Substitutions in a nanobody modelled against an Ilumatobacter putative quinol monooxygenase

The target was a putative quinol monooxygenase from Ilumatobacter.

Target sequence: MSKVSVIAKITANEGQRSDMIAAMGTMMEHVEANEPDTLKYILMEDGQDDDVVWMYEEYTDDEAFQAHGTSDTMKELGAALRPYAAGRPQVIVCNPVRGKGL

Starting nanobody, numbered sequentially along the chain: QVQLQESGGGLVMTGGSLRLSCAVSGRSILYTEVAWFRQAPGKEREFVSGMIAVYDYKYSADSVKDRFTISRDKTKNTVYLQMNSLKPEDTAVYYCAASSIMRFGENVKPSDFDYWGQGTQVTVSS

A model of the two together, with the target as the first chain:
């Protein structure tokens, strides 16, 4: 019933942001083709920090998010990103309340 | 307010087992990183094992990964640490910690966590 919004921050090793974005391509294609309940899955470059990538995600409900999060493709993404990620990728879950585009 | 309550500590012989519980109130563990830390006398608090339920993601320090298993019960909003093959060096106060920011990967630090329980003593005797 309630949509779930997710914000993720992933920091790449210095000079490797574009490689990290390329490594995310398989997941972007998988979501487009296979996850109708992933309503938004938006990959963004930070406008100020050349090492940082953001994700904005939206799911139909908790079950949709959990299905995405536990998928084999997500596990493959974790492994594919490991060479490029600095520090610990961060994920925050929000409940949307109101707004344009909601 | 988020509150964490540990239980299940005690005295056990070398080679024995204990199961610790961390009951979480005020927030669903589904979207919460929950981790166990421990602190032996005279030592710094060190990471033991953690999980992020929504991703079915579990991770443990190398020193315990073959002996300790983290799990959860969604209906009780509780995280467990099953400790098998206990050794005297596992003697410590065990703390449950939680963060609303779910972090992946290595280099888990106490400063990554906003909420802490009061701890439960585990003593492993010869």
């Amino acid at each position: 019933m309630s949509k779930v919004s997710v914000i993720a921050k992933i920091t790449a090793n210095e000079g490797q942001r574009s490689d990290m974005i390329a490594a995310m391509g398989t997941m972007m294609e998988h979501v487009e083709a296979n996850e109708p309940d992933t309503l938004k899955y938006i990959l963004m470059e930070d406008g100020q920090d050349d090492d940082v990538v953001w994700m904005y995600e939206e799911y139909t409900d908790d079950e949709a998010f959990q299905a995405h999060g536990t998928s084999d493709t997500m596990k493959e993404l974790g492994a594919a990103l490991r060479p490029y990620a600095a520090g610990r990728p961060q994920v925050i879950v929000c409940n949307p309340v109101r707004g344009k585009g909601l | 307010q988020v509150q964490l309550q540990e239980s299940g500590g005690g005295l056990v012989m070398t080679g024995g087992s204990l199961r610790l519980s961390c009951a979480v109130s005020g927030r669903s563990i589904l979207y919460t990183e929950v981790a166990w830390f421990r602190q032996a006398p005279g030592k710094e608090r060190e990471f033991v094992s953690g999980m992020i339920a929504v991703y079915d993601y579990k991770y443990s320090a190398d020193s315990v990964k073959d002996r300790f298993t983290i799990s959860r019960d969604k209906t009780k909003n509780t995280v467990y640490l099953q400790m098998n093959s206990l050794k005297p060096e596992d003697t410590a106060v065990y703390y449950c910690a939680a963060s609303s920011i779910m972090r992946f990967g290595e280099n888990v630090k106490p400063s990554d966590f906003d909420y802490w329980g009061q701890g439960t003593q585990v003593t492993v005797s010869s």

All structures and binding outcomes described here were computed, and none was measured.

The first variant was Tyr31→His + Glu106→Pro + Pro110→Ala. In CDR1, Tyr31 had hydrogen-bonded to target Asp62 and rested against Asp62, Phe65 and Val93. In CDR3, Glu106 had grazed target Arg88, and Pro110 had made no lasting contact. The modelled interface improved, and this became the working design. His31 kept everything but the packing against Asp62, and contacts at the other two positions were unchanged. Proline may have stiffened CDR3, though no substitution could be credited individually.

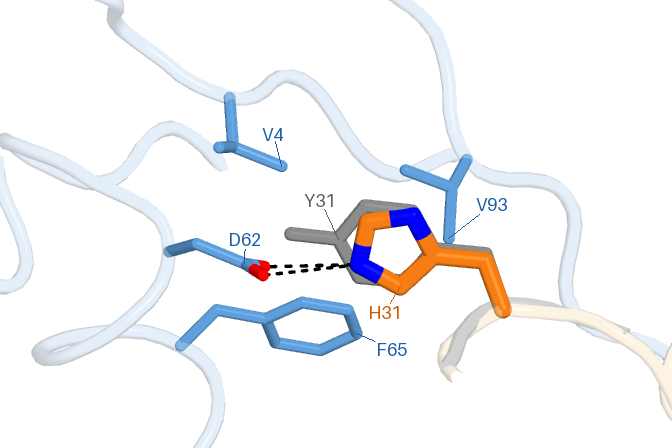
Tyr31→His near target Asp62, Phe65 and Val93, with the old side chain gray, the new one orange and target residues blue. Dashes in these pictures mark polar contacts in a single prediction; the description keeps to bonds found in a majority of the models.

Tyr55→Asn + Val108→Ile replaced a CDR2 tyrosine lying against target Phe65, Gly69, Met74 and Val91, and a CDR3 valine that brushed target Arg88. The pair was predicted to be severely damaging. Asn55 reached only target Gly69 and Thr70, while Ile108 remained peripheral, suggesting that the cost lay in removing the ring from a hydrophobic patch.

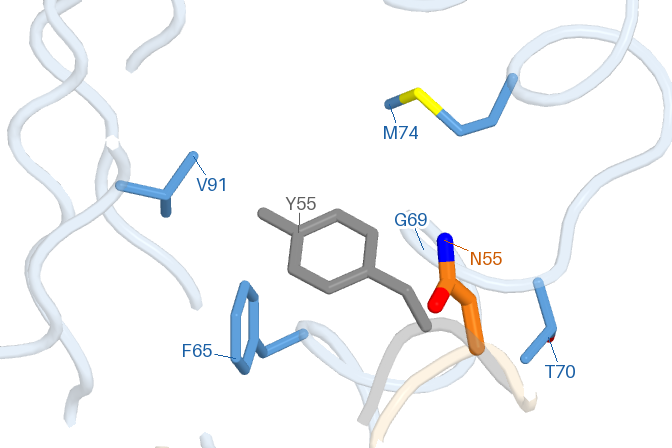
Tyr55→Asn with target Phe65, Gly69, Thr70, Met74 and Val91.

Next came Ile101→His + Arg103→Leu in CDR3. Ile101 had contacted target Gln90 and Ile92, and Arg103 had leaned on target Arg88, hydrogen-bonding to it through the binder backbone. This variant underperformed badly in silico. Those contacts nevertheless persisted, and both new residues gained interactions with target Gln90, a hydrogen bond for His101 and packing for Leu103. The contacts did not explain the decline.

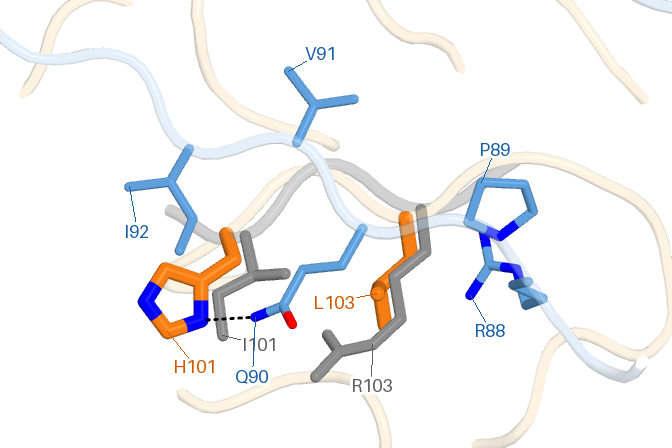
Ile101→His + Arg103→Leu beside target Arg88, Gln90 and Ile92.

Asp112→Gly changed a CDR3 residue that had formed a salt bridge with target Arg88. The substitution was predicted to destabilize the complex. Gly112 made no persistent contact, and binder His31 exchanged packing against target Phe65 for Asp62. Loss of the charge pair was the likeliest cause.

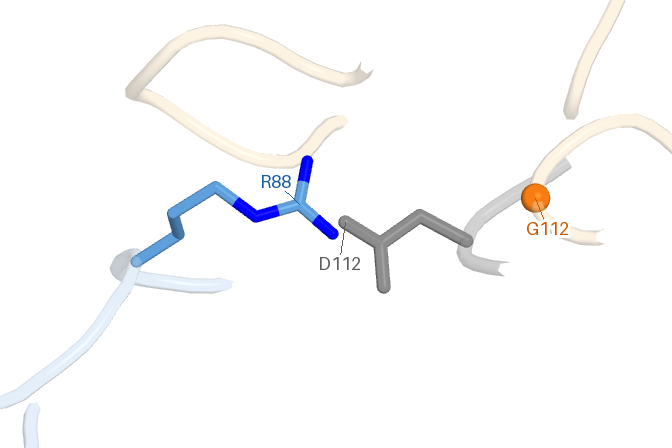
Asp112→Gly with target Arg88.

His31→Glu + Asp56→Asn + Arg103→Val spanned all three CDRs. His31 had engaged target Asp62, Phe65 and Val93, Asp56 had skimmed target Thr70, and Arg103 had lain against target Arg88. The modelled interface deteriorated sharply. No reliable pose emerged, so new contacts could not be assigned, but repulsion between Glu31 and target Asp62 was one plausible contributor.

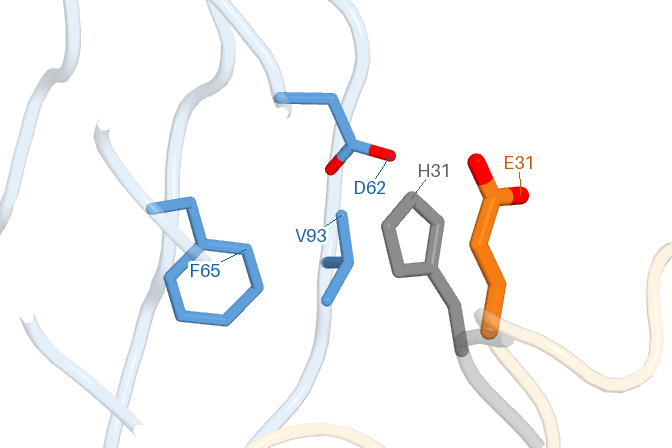
His31→Glu, overlaid on the working design's pose, near target Asp62, Phe65 and Val93.

In Tyr55→Met + Asp56→Asn + Pro106→Glu, the tyrosine had covered the hydrophobic patch, whereas Asp56 and Pro106 had only brushed target Thr70 and Arg88, respectively. The combination was predicted to be very harmful. Met55 touched target Gly69 and Met74 but not Phe65 or Val91, and the backbone of binder Gly105 lost its hydrogen bond to target Arg88. A flexible hydrophobic chain probably could not replace a broad ring.

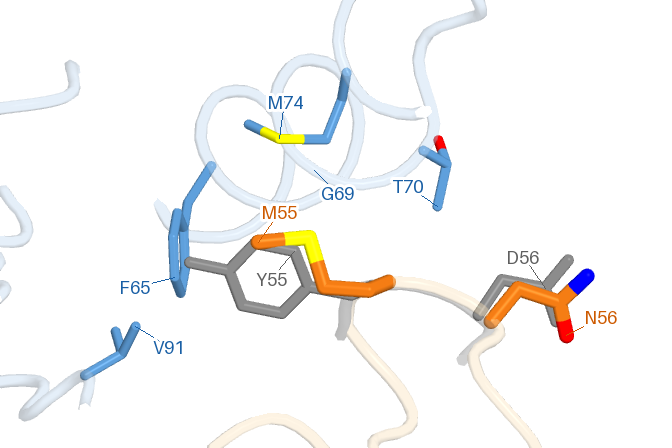
Tyr55→Met + Asp56→Asn with target Phe65, Gly69, Thr70, Met74 and Val91.

Val108→Glu altered a residue at the fringe of target Arg88. It was predicted to be advantageous and entered the working design. Glu108 formed a salt bridge with the arginine, while binder Glu33 lost its own bridge to it, Gly105 lost its backbone hydrogen bond, and His31 left target Phe65. The new charge pair apparently outweighed these losses in this setting.

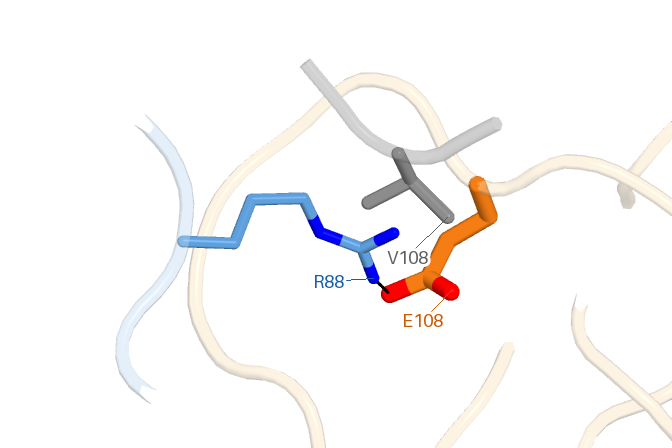
Val108→Glu beside target Arg88.

Arg27→Tyr + Leu30→Trp + Gly105→Val changed two CDR1 residues and one in CDR3, which had lightly touched target Val93, Gln66 and Arg88, respectively. The variant greatly underperformed the working design in silico. Trp30 settled against Gln66, but Tyr27 and Val105 made no lasting contact. Binder Arg103 also parted from target Arg88, and Phe104 lost its backbone hydrogen bond with target Pro89, so replacing the flexible glycine may have distorted CDR3.

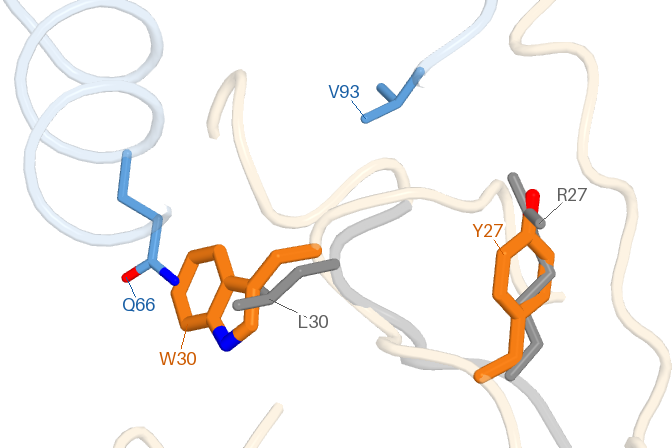
Arg27→Tyr + Leu30→Trp near target Gln66 and Val93.

Tyr55→Leu changed only the residue spanning target Phe65, Gly69, Met74 and Val91. It was predicted to destabilize the complex strongly. Leu55 retained just Gly69, and the backbone of binder Phe104 lost a hydrogen bond to target Arg88. Together with the asparagine and methionine variants, this suggested that the patch needed the ring's reach and shape as well as hydrophobicity.

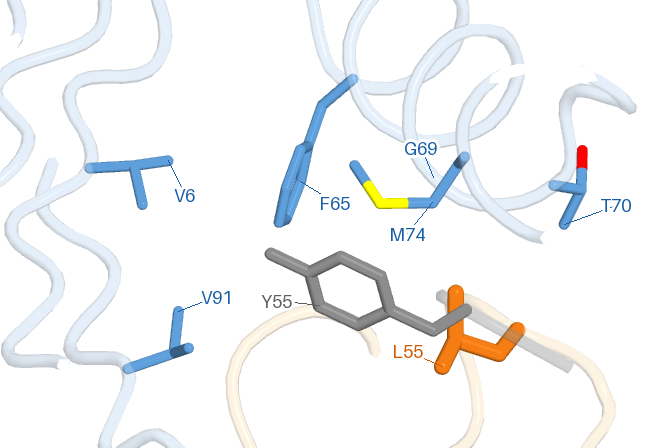
Tyr55→Leu among target Phe65, Gly69, Met74 and Val91.

Val54→Thr + Phe104→Asp + Glu108→Asp followed. Val54 in CDR2 had contacted target Phe65 and Gln66, Phe104 had rested on target Pro89 and Val91, and Glu108 had paired with target Arg88. The set was predicted to be highly damaging. The nanobody could not be placed with confidence, perhaps because Asp104 put a charge against a nonpolar surface.

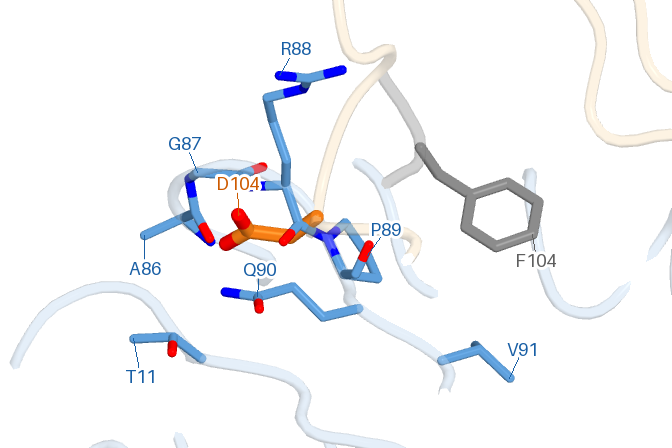
Phe104→Asp, overlaid on the working design's pose, near target Arg88, Pro89 and Val91.

Ser100→Asn + Asn107→Gly involved marginal CDR3 contacts, the first with target Val91 and Ile92 and the second with target Arg88. Predicted to be helpful, both substitutions were carried forward. Asn100 stayed marginal, while the Gly107 backbone gained a hydrogen bond to Arg88 and that of binder Phe104 lost one. Binder Arg27 also bonded to the backbone of target Val93. Glycine may have eased the loop's turn around the arginine.

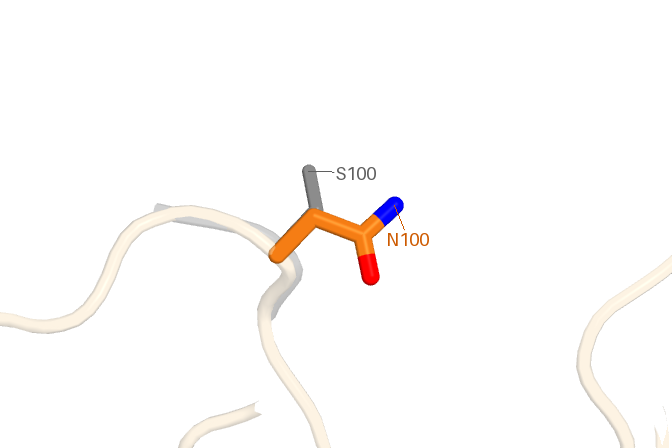
Ser100→Asn, with no target residue near enough to be drawn.

Phe104→His replaced a residue that had covered target Pro89 and Val91 and shared a backbone hydrogen bond with Pro89. The modelled interface deteriorated markedly. No dependable pose was obtained, possibly because histidine, although aromatic, was too polar for this surface.

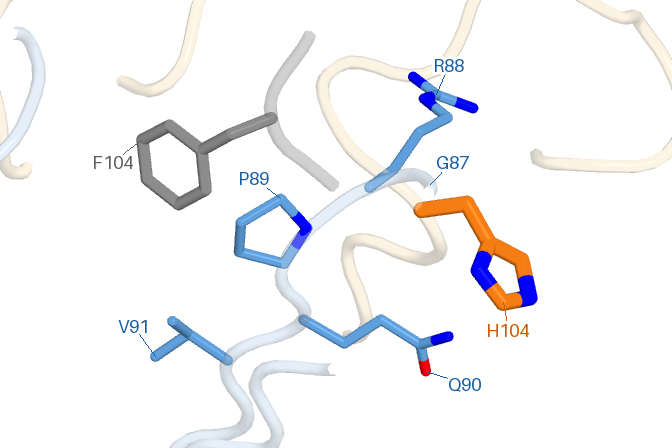
Phe104→His, overlaid on the working design's pose, near target Arg88, Pro89 and Val91.

In Met102→Leu + Glu108→Leu, the methionine had lain against target Val91, their backbones hydrogen-bonded, and the glutamate had bridged to target Arg88. The pair was predicted to be tolerated, with essentially no change, and was not adopted. Leu102 preserved both interactions, and Leu108 rested against Arg88. Binder Ile101 left target Ile92, and the Phe104 backbone switched from target Pro89 to Arg88. Nonpolar contact may have offset the missing salt bridge.

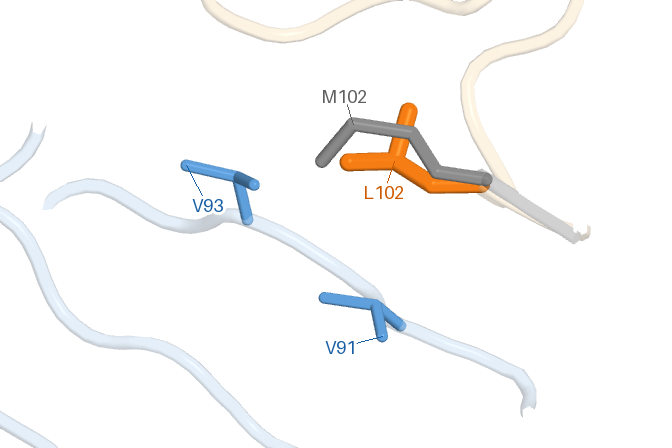
Met102→Leu with target Val91 and Val93.

Phe104→Gln exchanged the ring over target Pro89 and Val91 for an amide. This was predicted to be severely harmful. The pose was again uncertain, consistent with a need for a nonpolar side chain there.

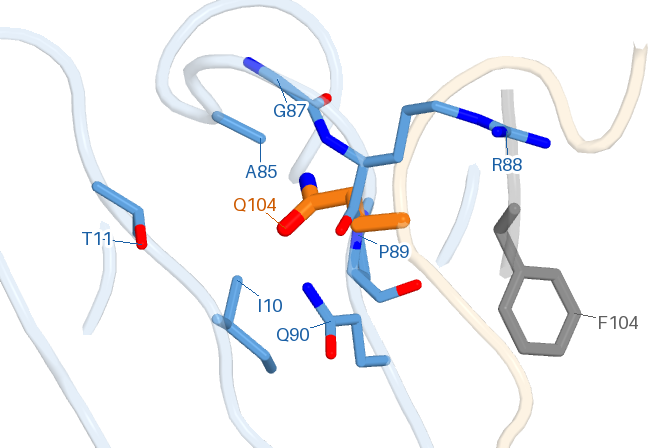
Phe104→Gln, overlaid on the working design's pose, near target Arg88, Pro89 and Gln90.

Leu30→Met + Gly107→Ser replaced a leucine that had grazed target Asp62, Phe65 and Gln66, and the glycine whose backbone bonded to target Arg88. In silico, it underperformed by a wide margin. Met30 remained peripheral and Ser107 hydrogen-bonded to Arg88, but binder Glu108 lost its salt bridge. Since that bridge had seemed replaceable, an altered loop shape may have mattered more.

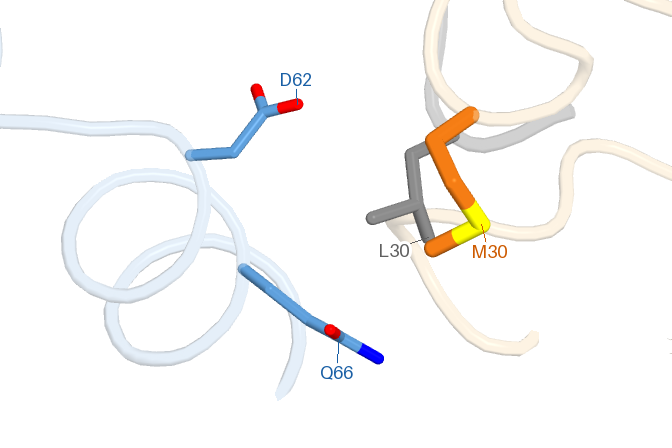
Leu30→Met near target Asp62 and Gln66.

Thr32→Ile + Phe104→Leu + Glu108→Val changed a CDR1 residue without lasting target contact, the ring over target Pro89 and Val91, and the glutamate paired with target Arg88. The variant was predicted to stabilize the complex and became the working design. Leu104 kept the backbone bond with Pro89 but not the ring's packing, Ile32 made no sustained contact, and Val108 merely brushed Arg88. Binder Pro106 and Gly107 lost backbone bonds to that arginine. These contacts did not account for the gain, although leucine did keep position 104 nonpolar.

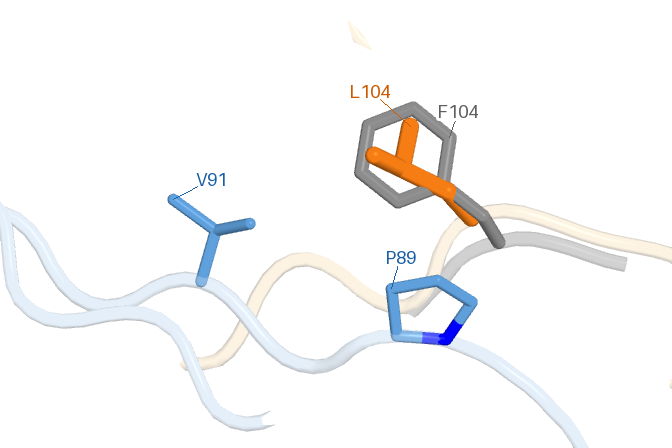
Phe104→Leu with target Pro89 and Val91.

This design was the best overall and far outperformed the starting nanobody in silico. It carried Tyr31→His + Thr32→Ile + Ser100→Asn + Phe104→Leu + Glu106→Pro + Asn107→Gly + Pro110→Ala, with position 108 back at valine. Its confidently predicted interface also included binder Leu30 against target Asp62 and a hydrogen bond from framework Lys74 to target Gln66.

Final sequence: QVQLQESGGGLVMTGGSLRLSCAVSGRSILHIEVAWFRQAPGKEREFVSGMIAVYDYKYSADSVKDRFTISRDKTKNTVYLQMNSLKPEDTAVYYCAASNIMRLGPGVKASDFDYWGQGTQVTVSS

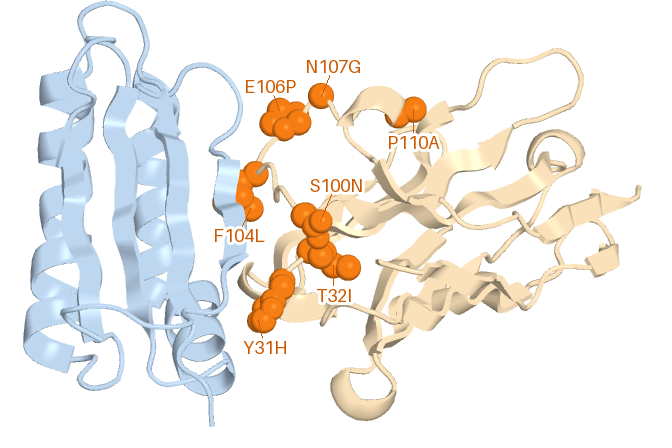
The whole final complex, with the target pale blue, the binder pale orange and side chains that differ from the start as orange spheres.

Overall, the predictions favored a binder with Tyr55 spread across target Phe65, Gly69, Met74 and Val91, Val54 alongside it, and a hydrogen-bonding ring such as His31 facing target Asp62. In CDR3 they favored backbone pairing from positions 102 and 104 to target Val91 and Pro89, with methionine or leucine at 102 and phenylalanine or leucine at 104. Target Arg88 was best served by keeping binder Asp112, whereas position 108 accepted glutamate or a nonpolar residue. The clearest things to avoid were nonaromatic replacements at 55, polar side chains at 104 and removal of the acid at 112. Keeping binder Ile101, Arg103, Gly105 and Gly107 also appeared preferable, although that evidence came only from combined substitutions.